A tryptophan on a strand of the target, a bacterial DUF1330 domain-containing protein, marked one side of the binding site, beside a helix bearing lysines and tyrosines. A 77-residue minibinder met this surface with its second and third helices.

Target sequence: MFYVISRVGTYVLGIQSGRCVVVYALNVFNFIEGQENDYKEYSVKAGKIIYGKGGRVISSGWNPIRELRGDIKRRHMIVVEFPSEQVFQEFLDEAEKDDIHRLRENSTADYIWTLYEPWDMREWVKHSK

Starting binder: QENLTIDEIMEEVRDRSPEYATVRAAMDAAVELFSANGPAVIAEYKAKGATETEAQELYIGLLDELFGIAHEARRAQ

Co-folded model of the target and the binder:
Amino acid sequence: MFYVISRVGTYVLGIQSGRCVVVYALNVFNFIEGQENDYKEYSVKAGKIIYGKGGRVISSGWNPIRELRGDIKRRHMIVVEFPSEQVFQEFLDEAEKDDIHRLRENSTADYIWTLYEPWDMREWVKHSK
Amino acid sequence: QENLTIDEIMEEVRDRSPEYATVRAAMDAAVELFSANGPAVIAEYKAKGATETEAQELYIGLLDELFGIAHEARRAQ
């Protein structure tokens, strides 16, 4: 099932200097066929930590429709929003302590995982004149 | 509860999530419904034309959707 969340309120409210700026974690990957149970267990455990710390999945997709530029190499994407980089780090630390990253590593391939700052294009366009 | 449809699961999560004292409790309840209804959900996707592999992936995706539903239902309170 596709997951749709409005980001407008969070995007606007998350911008401030340094320590409390919302961040986005982009996950792009493939499943390893036959390892679905490990990923299900990962999703349960990681999801509880993420949502418990104020993070949430804001977008997800699968099953690429069309190659517009470049080659299709990954069939799944998930964007997770965290209230701050510090909260993302707390998630990483708790997941490491509980050894749940292993579940992800065993069940996924070609994994790209990147943390981004918000891009306020309205502000950018305003100042680029 | 078992043998719920996908829509019934989502509605139960939406309706019940505001009743829990914490986000973690709401997530635990969502996971319980997700796990208890796995075979029924997979069967429902397959009945709509999904392959076994596709149904498994859609079932995994349902968990993320349930967490989002629970979160939004609690924010609306």
């Amino acid at each position: 099932m596709f997951y749709v969340i409005s980001r407008v309120g969070t995007y606007v409210l998350g911008i401030q200097s340094g320590r409390c700026v919302v961040v986005y974690a982009l996950n792009v990957f493939n499943f390893i066929e036959g390892q679905e149970n490990d990923y299900k267990e990962y999703s349960v455990k990681a999801g509880k930590i993420i949502y418990g710390k104020g993070g949430r999945v804001i977008s997800s997709g699968w099953n690429p429709i069309r190659e517009l530029r470049g080659d299709i190499k990954r069939r799944h994407m998930i964007v997770v929003e965290f209230p701050s980089e510090q909260v993302f780090q707390e998630f990483l630390d708790e997941a490491e302590k509980d050894d749940i990253h292993r579940l992800r590593e065993n069940s996924t391939a070609d994994y790209i995982w990147t943390l981004y700052e918000p891009w306020d294009m309205r502000e950018w366009v305003k100042h680029s004149k | 509860q078992e043998n719920l449809t996908i829509d019934e699961i989502m509605e139960e999560v939406r309706d019940r999530s505001p009743e829990y004292a914490t986000v973690r409790a709401a997530m635990d309840a969502a996971v319980e419904l997700f796990s208890a209804n796995g075979p029924a959900v997979i069967a429902e996707y397959k009945a709509k034309g999904a392959t076994e592999t596709e149904a498994q992936e859609l079932y995994i995706g349902l968990l993320d959707e349930l967490f989002g539903i629970a979160h939004e239902a609690r924010r609306a309170q």

All structures and effects on binding described here came from computation, not experiment. Each round made replacements in the parent sequence, the best design up to that point, and they were carried forward only where stated.

## Round 1: M27F

Binder M27, on helix 2, lay against target Y51. With phenylalanine there, predicted affinity decreased sharply. No reliable pose emerged, so crowding by the rigid ring was only a possible explanation.

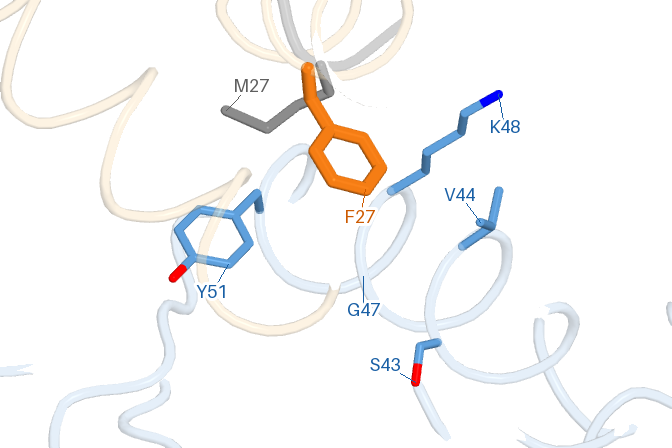
M27F overlaid on the parent pose, with the old side chain gray, the new one orange, and target residues including K48 and Y51 blue. These views use one predicted model apiece and draw its polar contacts as dashes; the text goes by what most predictions agree on, which may be fewer bonds.

## Round 2: L58A+F67A

On binder helix 3, L58 touched target W62, and F67 covered target G47 and Y51. The double alanine variant was predicted to bind far worse and could not be placed with confidence. Lost hydrophobic surface was the likely cause, though neither replacement was tested alone.

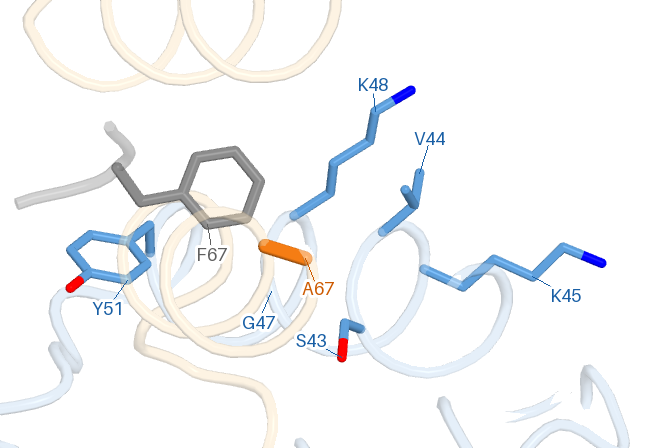
F67A overlaid on the parent pose, near target G47, K48 and Y51.

## Round 3: F67L

Leucine replaced the binder ring that lay over target G47 and Y51. Predicted affinity decreased, and the pose was uncertain. Glycine leaves an open patch on a helix, which a broad aromatic ring may cover better than a branched side chain.

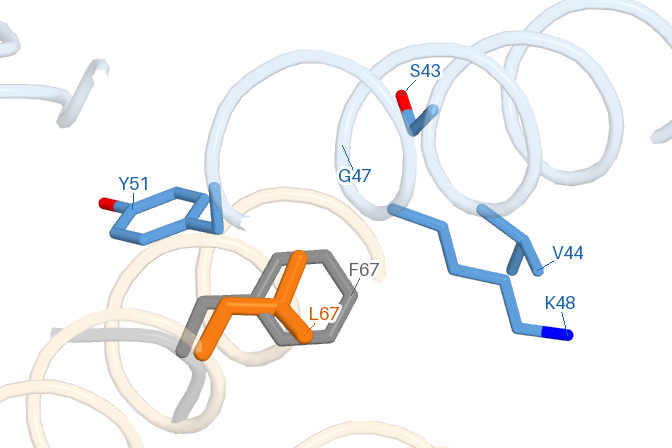
F67L beside target V44, G47 and Y51.

## Round 4: Y45R

Binder Y45, on helix 2, had no lasting contact with the target. The arginine variant was predicted to bind much worse and gave no dependable pose. Contacts did not explain this; the tyrosine may have supported the binder's own fold.

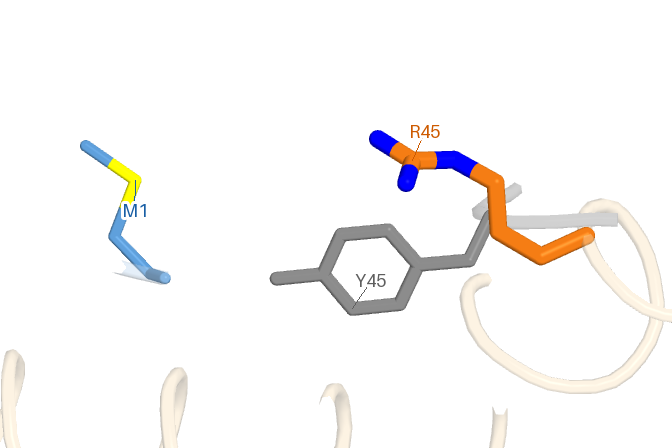
Y45R overlaid on the parent pose, with target M1.

## Round 5: E54F+L63Q

On helix 3, binder E54 rested on target W62, and binder L63 on target S43 and V44. Replacing both brought a large decrease in predicted affinity, with no trustworthy pose. A polar amide may have suited the leucine's patch poorly, but the two effects could not be separated.

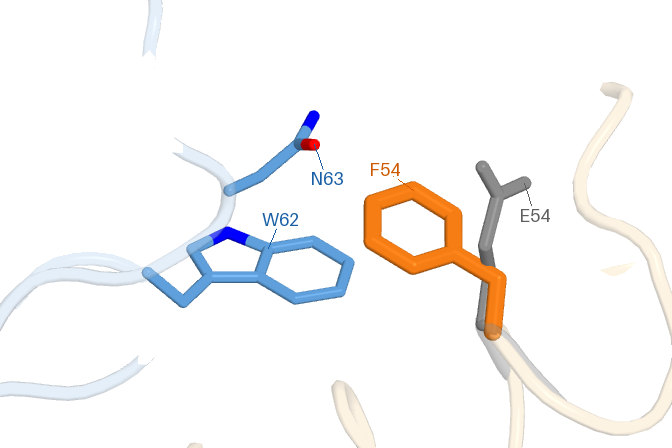
E54F overlaid on the parent pose, near target W62 and N63.

## Round 6: R24E

Binder R24, on helix 2, leaned on target K48 and hydrogen-bonded to its backbone. Glutamate increased predicted affinity greatly, and R24E entered the parent sequence. The new residue made no persistent target contact, suggesting that the benefit lay in removing a positive charge beside the lysine.

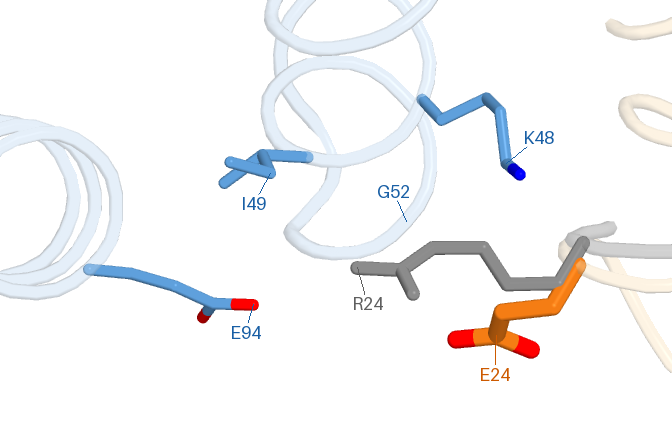
R24E with target K48, I49, G52 and E94.

## Round 7: L63K

Lysine took the place of binder L63, which contacted target S43 and V44. This variant was predicted to bind far worse. The lysine reached the same residues, but binder Q56 lost its hydrogen bond to target K40, and binder I60 left target F31 and E36. A charge in this snug patch probably disturbed the seating of helix 3.

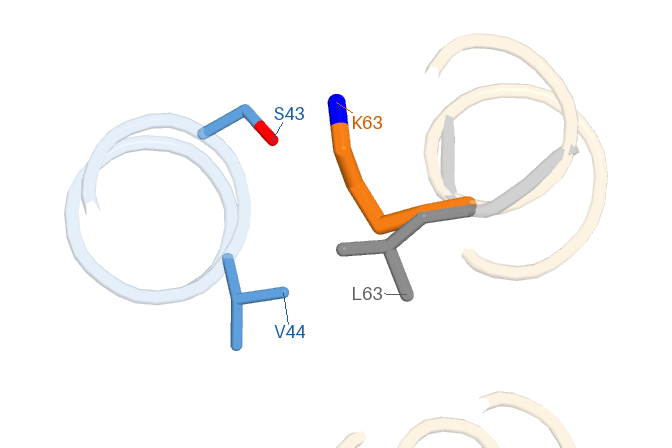
L63K at target S43 and V44, with the parent overlaid on the new pose.

## Round 8: E57Y+L63S

Binder E57 touched target F31, W62 and H76, hydrogen-bonding to the histidine, while binder L63 met target S43 and V44. Predicted affinity decreased for the pair. The tyrosine added contact with target E36 but lacked the hydrogen bond, and the serine bonded to target S43 but left V44. Lost leucine packing would fit round 7, although the tyrosine may have contributed.

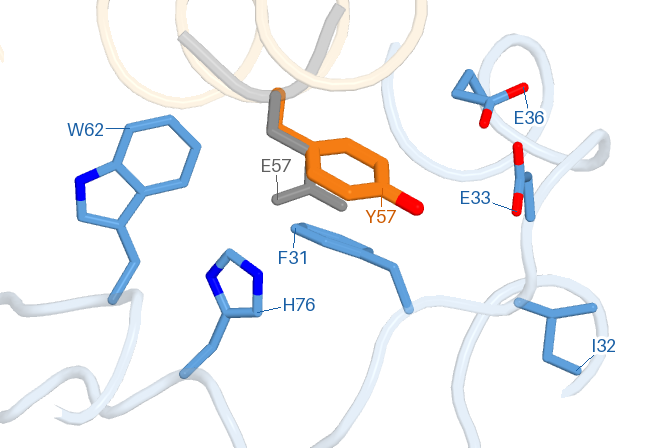
E57Y among target F31, E36, W62 and H76.

## Round 9: G38E

Binder G38, on helix 2, made no regular target contact. Glutamate left predicted affinity essentially unchanged. It formed a salt bridge with target K40, perhaps too exposed to water to add much.

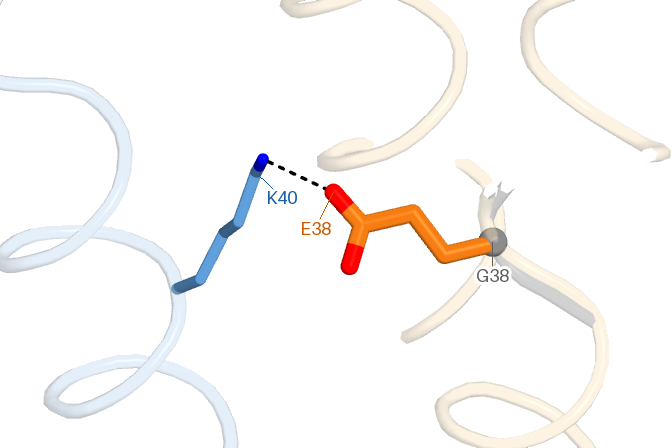
G38E and target K40, with the parent overlaid on the new pose.

## Round 10: G38E+H71V

The same replacement of the non-contacting glycine was paired with valine at binder H71, which touched target Y51 from helix 3. The variant was predicted to bind better, and both replacements were kept. Binder E38 again bridged to target K40, V71 lay against target Y51, and binder M27 and F67 gained contact with target K48. Since G38E alone was neutral, the gain probably came from valine's nonpolar fit against the ring, or from the combination.

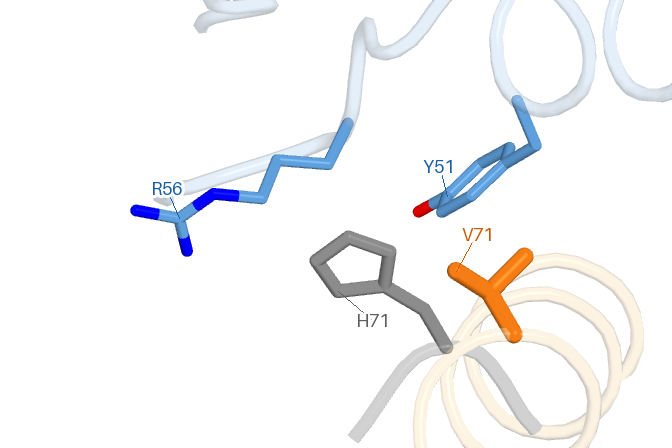
H71V beside target Y51 and R56.

## Round 11: T53V

Binder T53, on helix 3, only grazed target E33. With valine, the design was predicted to bind about as well as before. Contact with that glutamate became closer, but a nonpolar group presumably gained little beside a charged one.

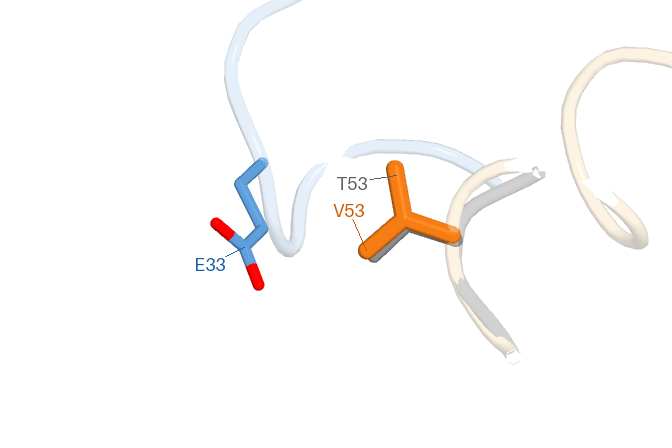
T53V next to target E33.

## Round 12: E57F

Phenylalanine replaced binder E57, which contacted target F31 and W62 and hydrogen-bonded to target H76. Predicted affinity held level. The ring settled against target F31, E36 and Y39, so new packing may have offset the lost contacts.

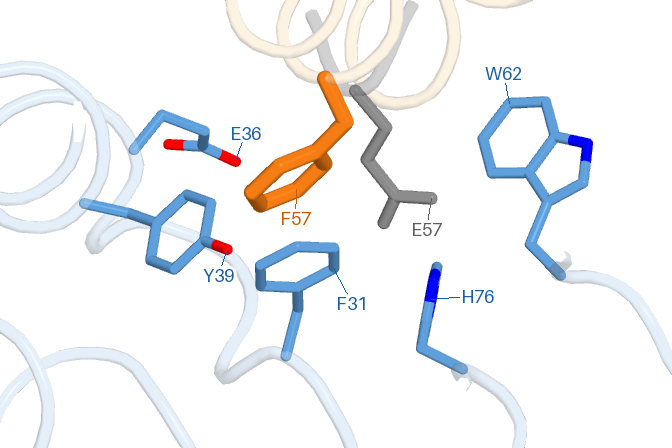
E57F among target F31, E36, Y39, W62 and H76.

## Round 13: Q56L

In the parent sequence, Q56 on helix 3 just brushed target E36. Predicted affinity increased with leucine, and Q56L was carried forward. The leucine packed against that glutamate, plausibly along its nonpolar stem. Binder E24 also gained a salt bridge with target K48, and binder F67 reached target V44, suggesting a closer overall fit.

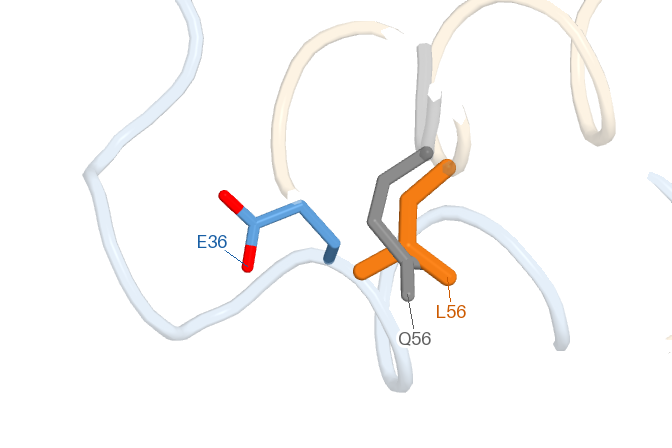
Q56L next to target E36.

## Round 14: E57Q

Binder E57 touched target F31 and W62 and bonded to target H76, close to the like charge of target E36. Glutamine made no appreciable difference to predicted affinity. It kept the phenylalanine contact and the hydrogen bond but left the tryptophan, a loss that relief from repulsion may have balanced.

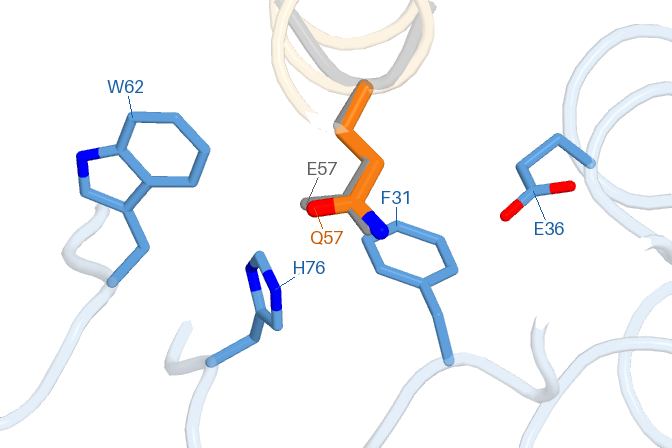
E57Q with target F31, E36, W62 and H76.

## Round 15: M27Q

Binder M27 now rested on target K48. The glutamine variant was predicted to bind worse, although it kept that contact and added a hydrogen bond to the lysine's backbone. Stripping water from the amide may have cost more than the bond returned.

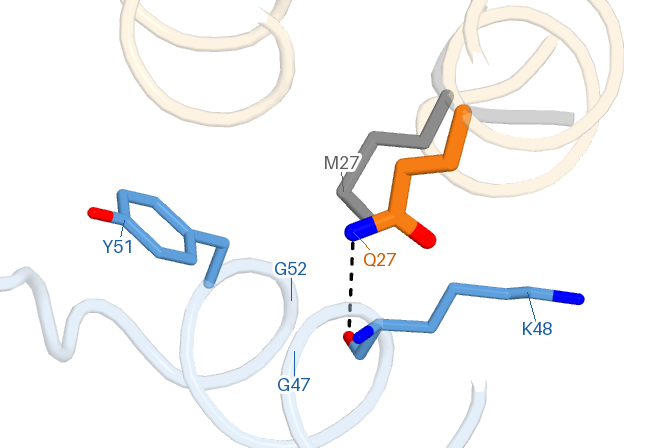
M27Q near target G47, K48, Y51 and G52.

## Round 16: T53K+Y59Q

On helix 3, binder T53 skimmed target E36, and binder Y59 lay along target K40. Together the replacements decreased predicted affinity. The new lysine found no stable partner, the glutamine scarcely reached target K40, and binder D64 lost a backbone hydrogen bond with target Y51. Loss of the aromatic cover was a plausible cause, but was not isolated.

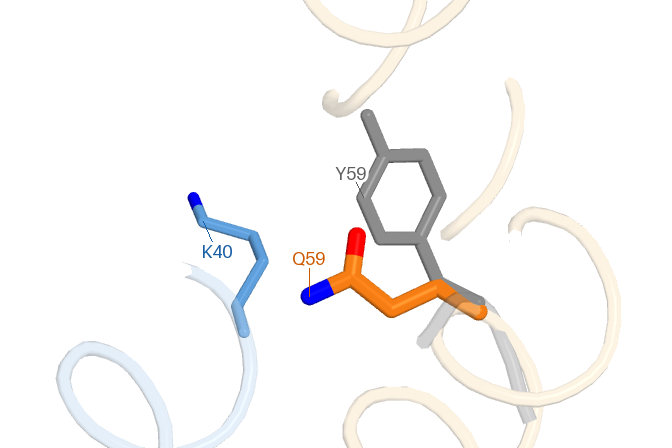
Y59Q beside target K40.

## Round 17: E24A

Alanine replaced binder E24, a salt-bridge partner of target K48. Predicted affinity stayed about the same, even though alanine made no lasting contact. This supported the inference that round 6 owed more to removing arginine than to adding glutamate.

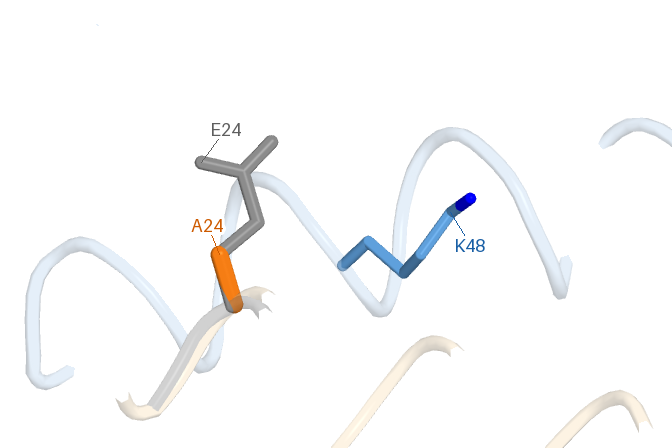
E24A beside target K48.

## Round 18: E54K+V71R

Binder E54 touched target W62, and binder V71 touched target Y51. With both made basic, the design was predicted to bind worse. The lysine stayed on the tryptophan, while the arginine hydrogen-bonded to the backbone of target Y51 and G55 and approached target R56. Repulsion between the arginines and lost valine packing may have outweighed those bonds, though E54K could also have mattered.

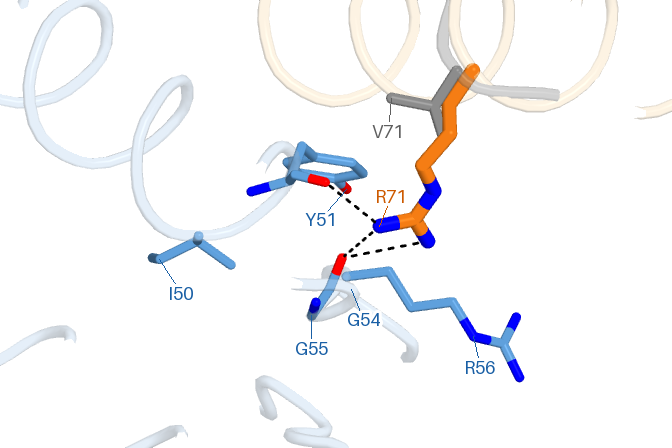
V71R with target Y51, G54, G55 and R56.

## The best design and what the target favored

The best design carried R24E+G38E+Q56L+H71V. It was predicted to bind far better than the start, with a confidently modelled interface.

Final binder: QENLTIDEIMEEVRDRSPEYATVEAAMDAAVELFSANEPAVIAEYKAKGATETEALELYIGLLDELFGIAVEARRAQ

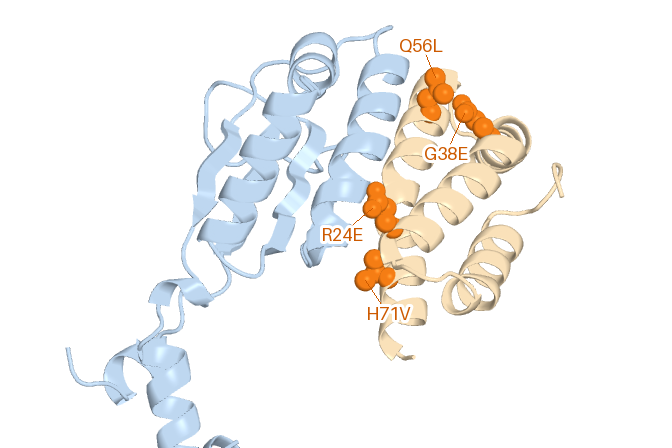
The final complex, with the target pale blue, the binder pale orange, and side chains that differ from the start as orange spheres.

The predictions favored a largely hydrophobic face on binder helix 3: an aromatic ring at 67 over target G47 and Y51, leucine at 63 against target S43 and V44, and leucine at 56 against target E36. Binder V71 on target Y51, Y59 on target K40 and L58 on target W62 extended this face, though their evidence came only from paired replacements. Binder I60 and D64 also made contact but were never varied.

On helix 2, the models preferred flexible, nonpolar methionine at 27 to phenylalanine or glutamine, and glutamate or alanine at 24 to arginine. Binder E24, D28 and E38 paired with target lysines, yet the salt bridges tested individually counted for little. Binder position 57 accepted glutamate, glutamine or phenylalanine, and 53 accepted valine.

The predictions argued against positive charge near target K48 and possibly R56, against charged and probably polar side chains at binder 63, against shrinking binder F67, and against arginine at binder Y45, even though that position made no steady contact with the target.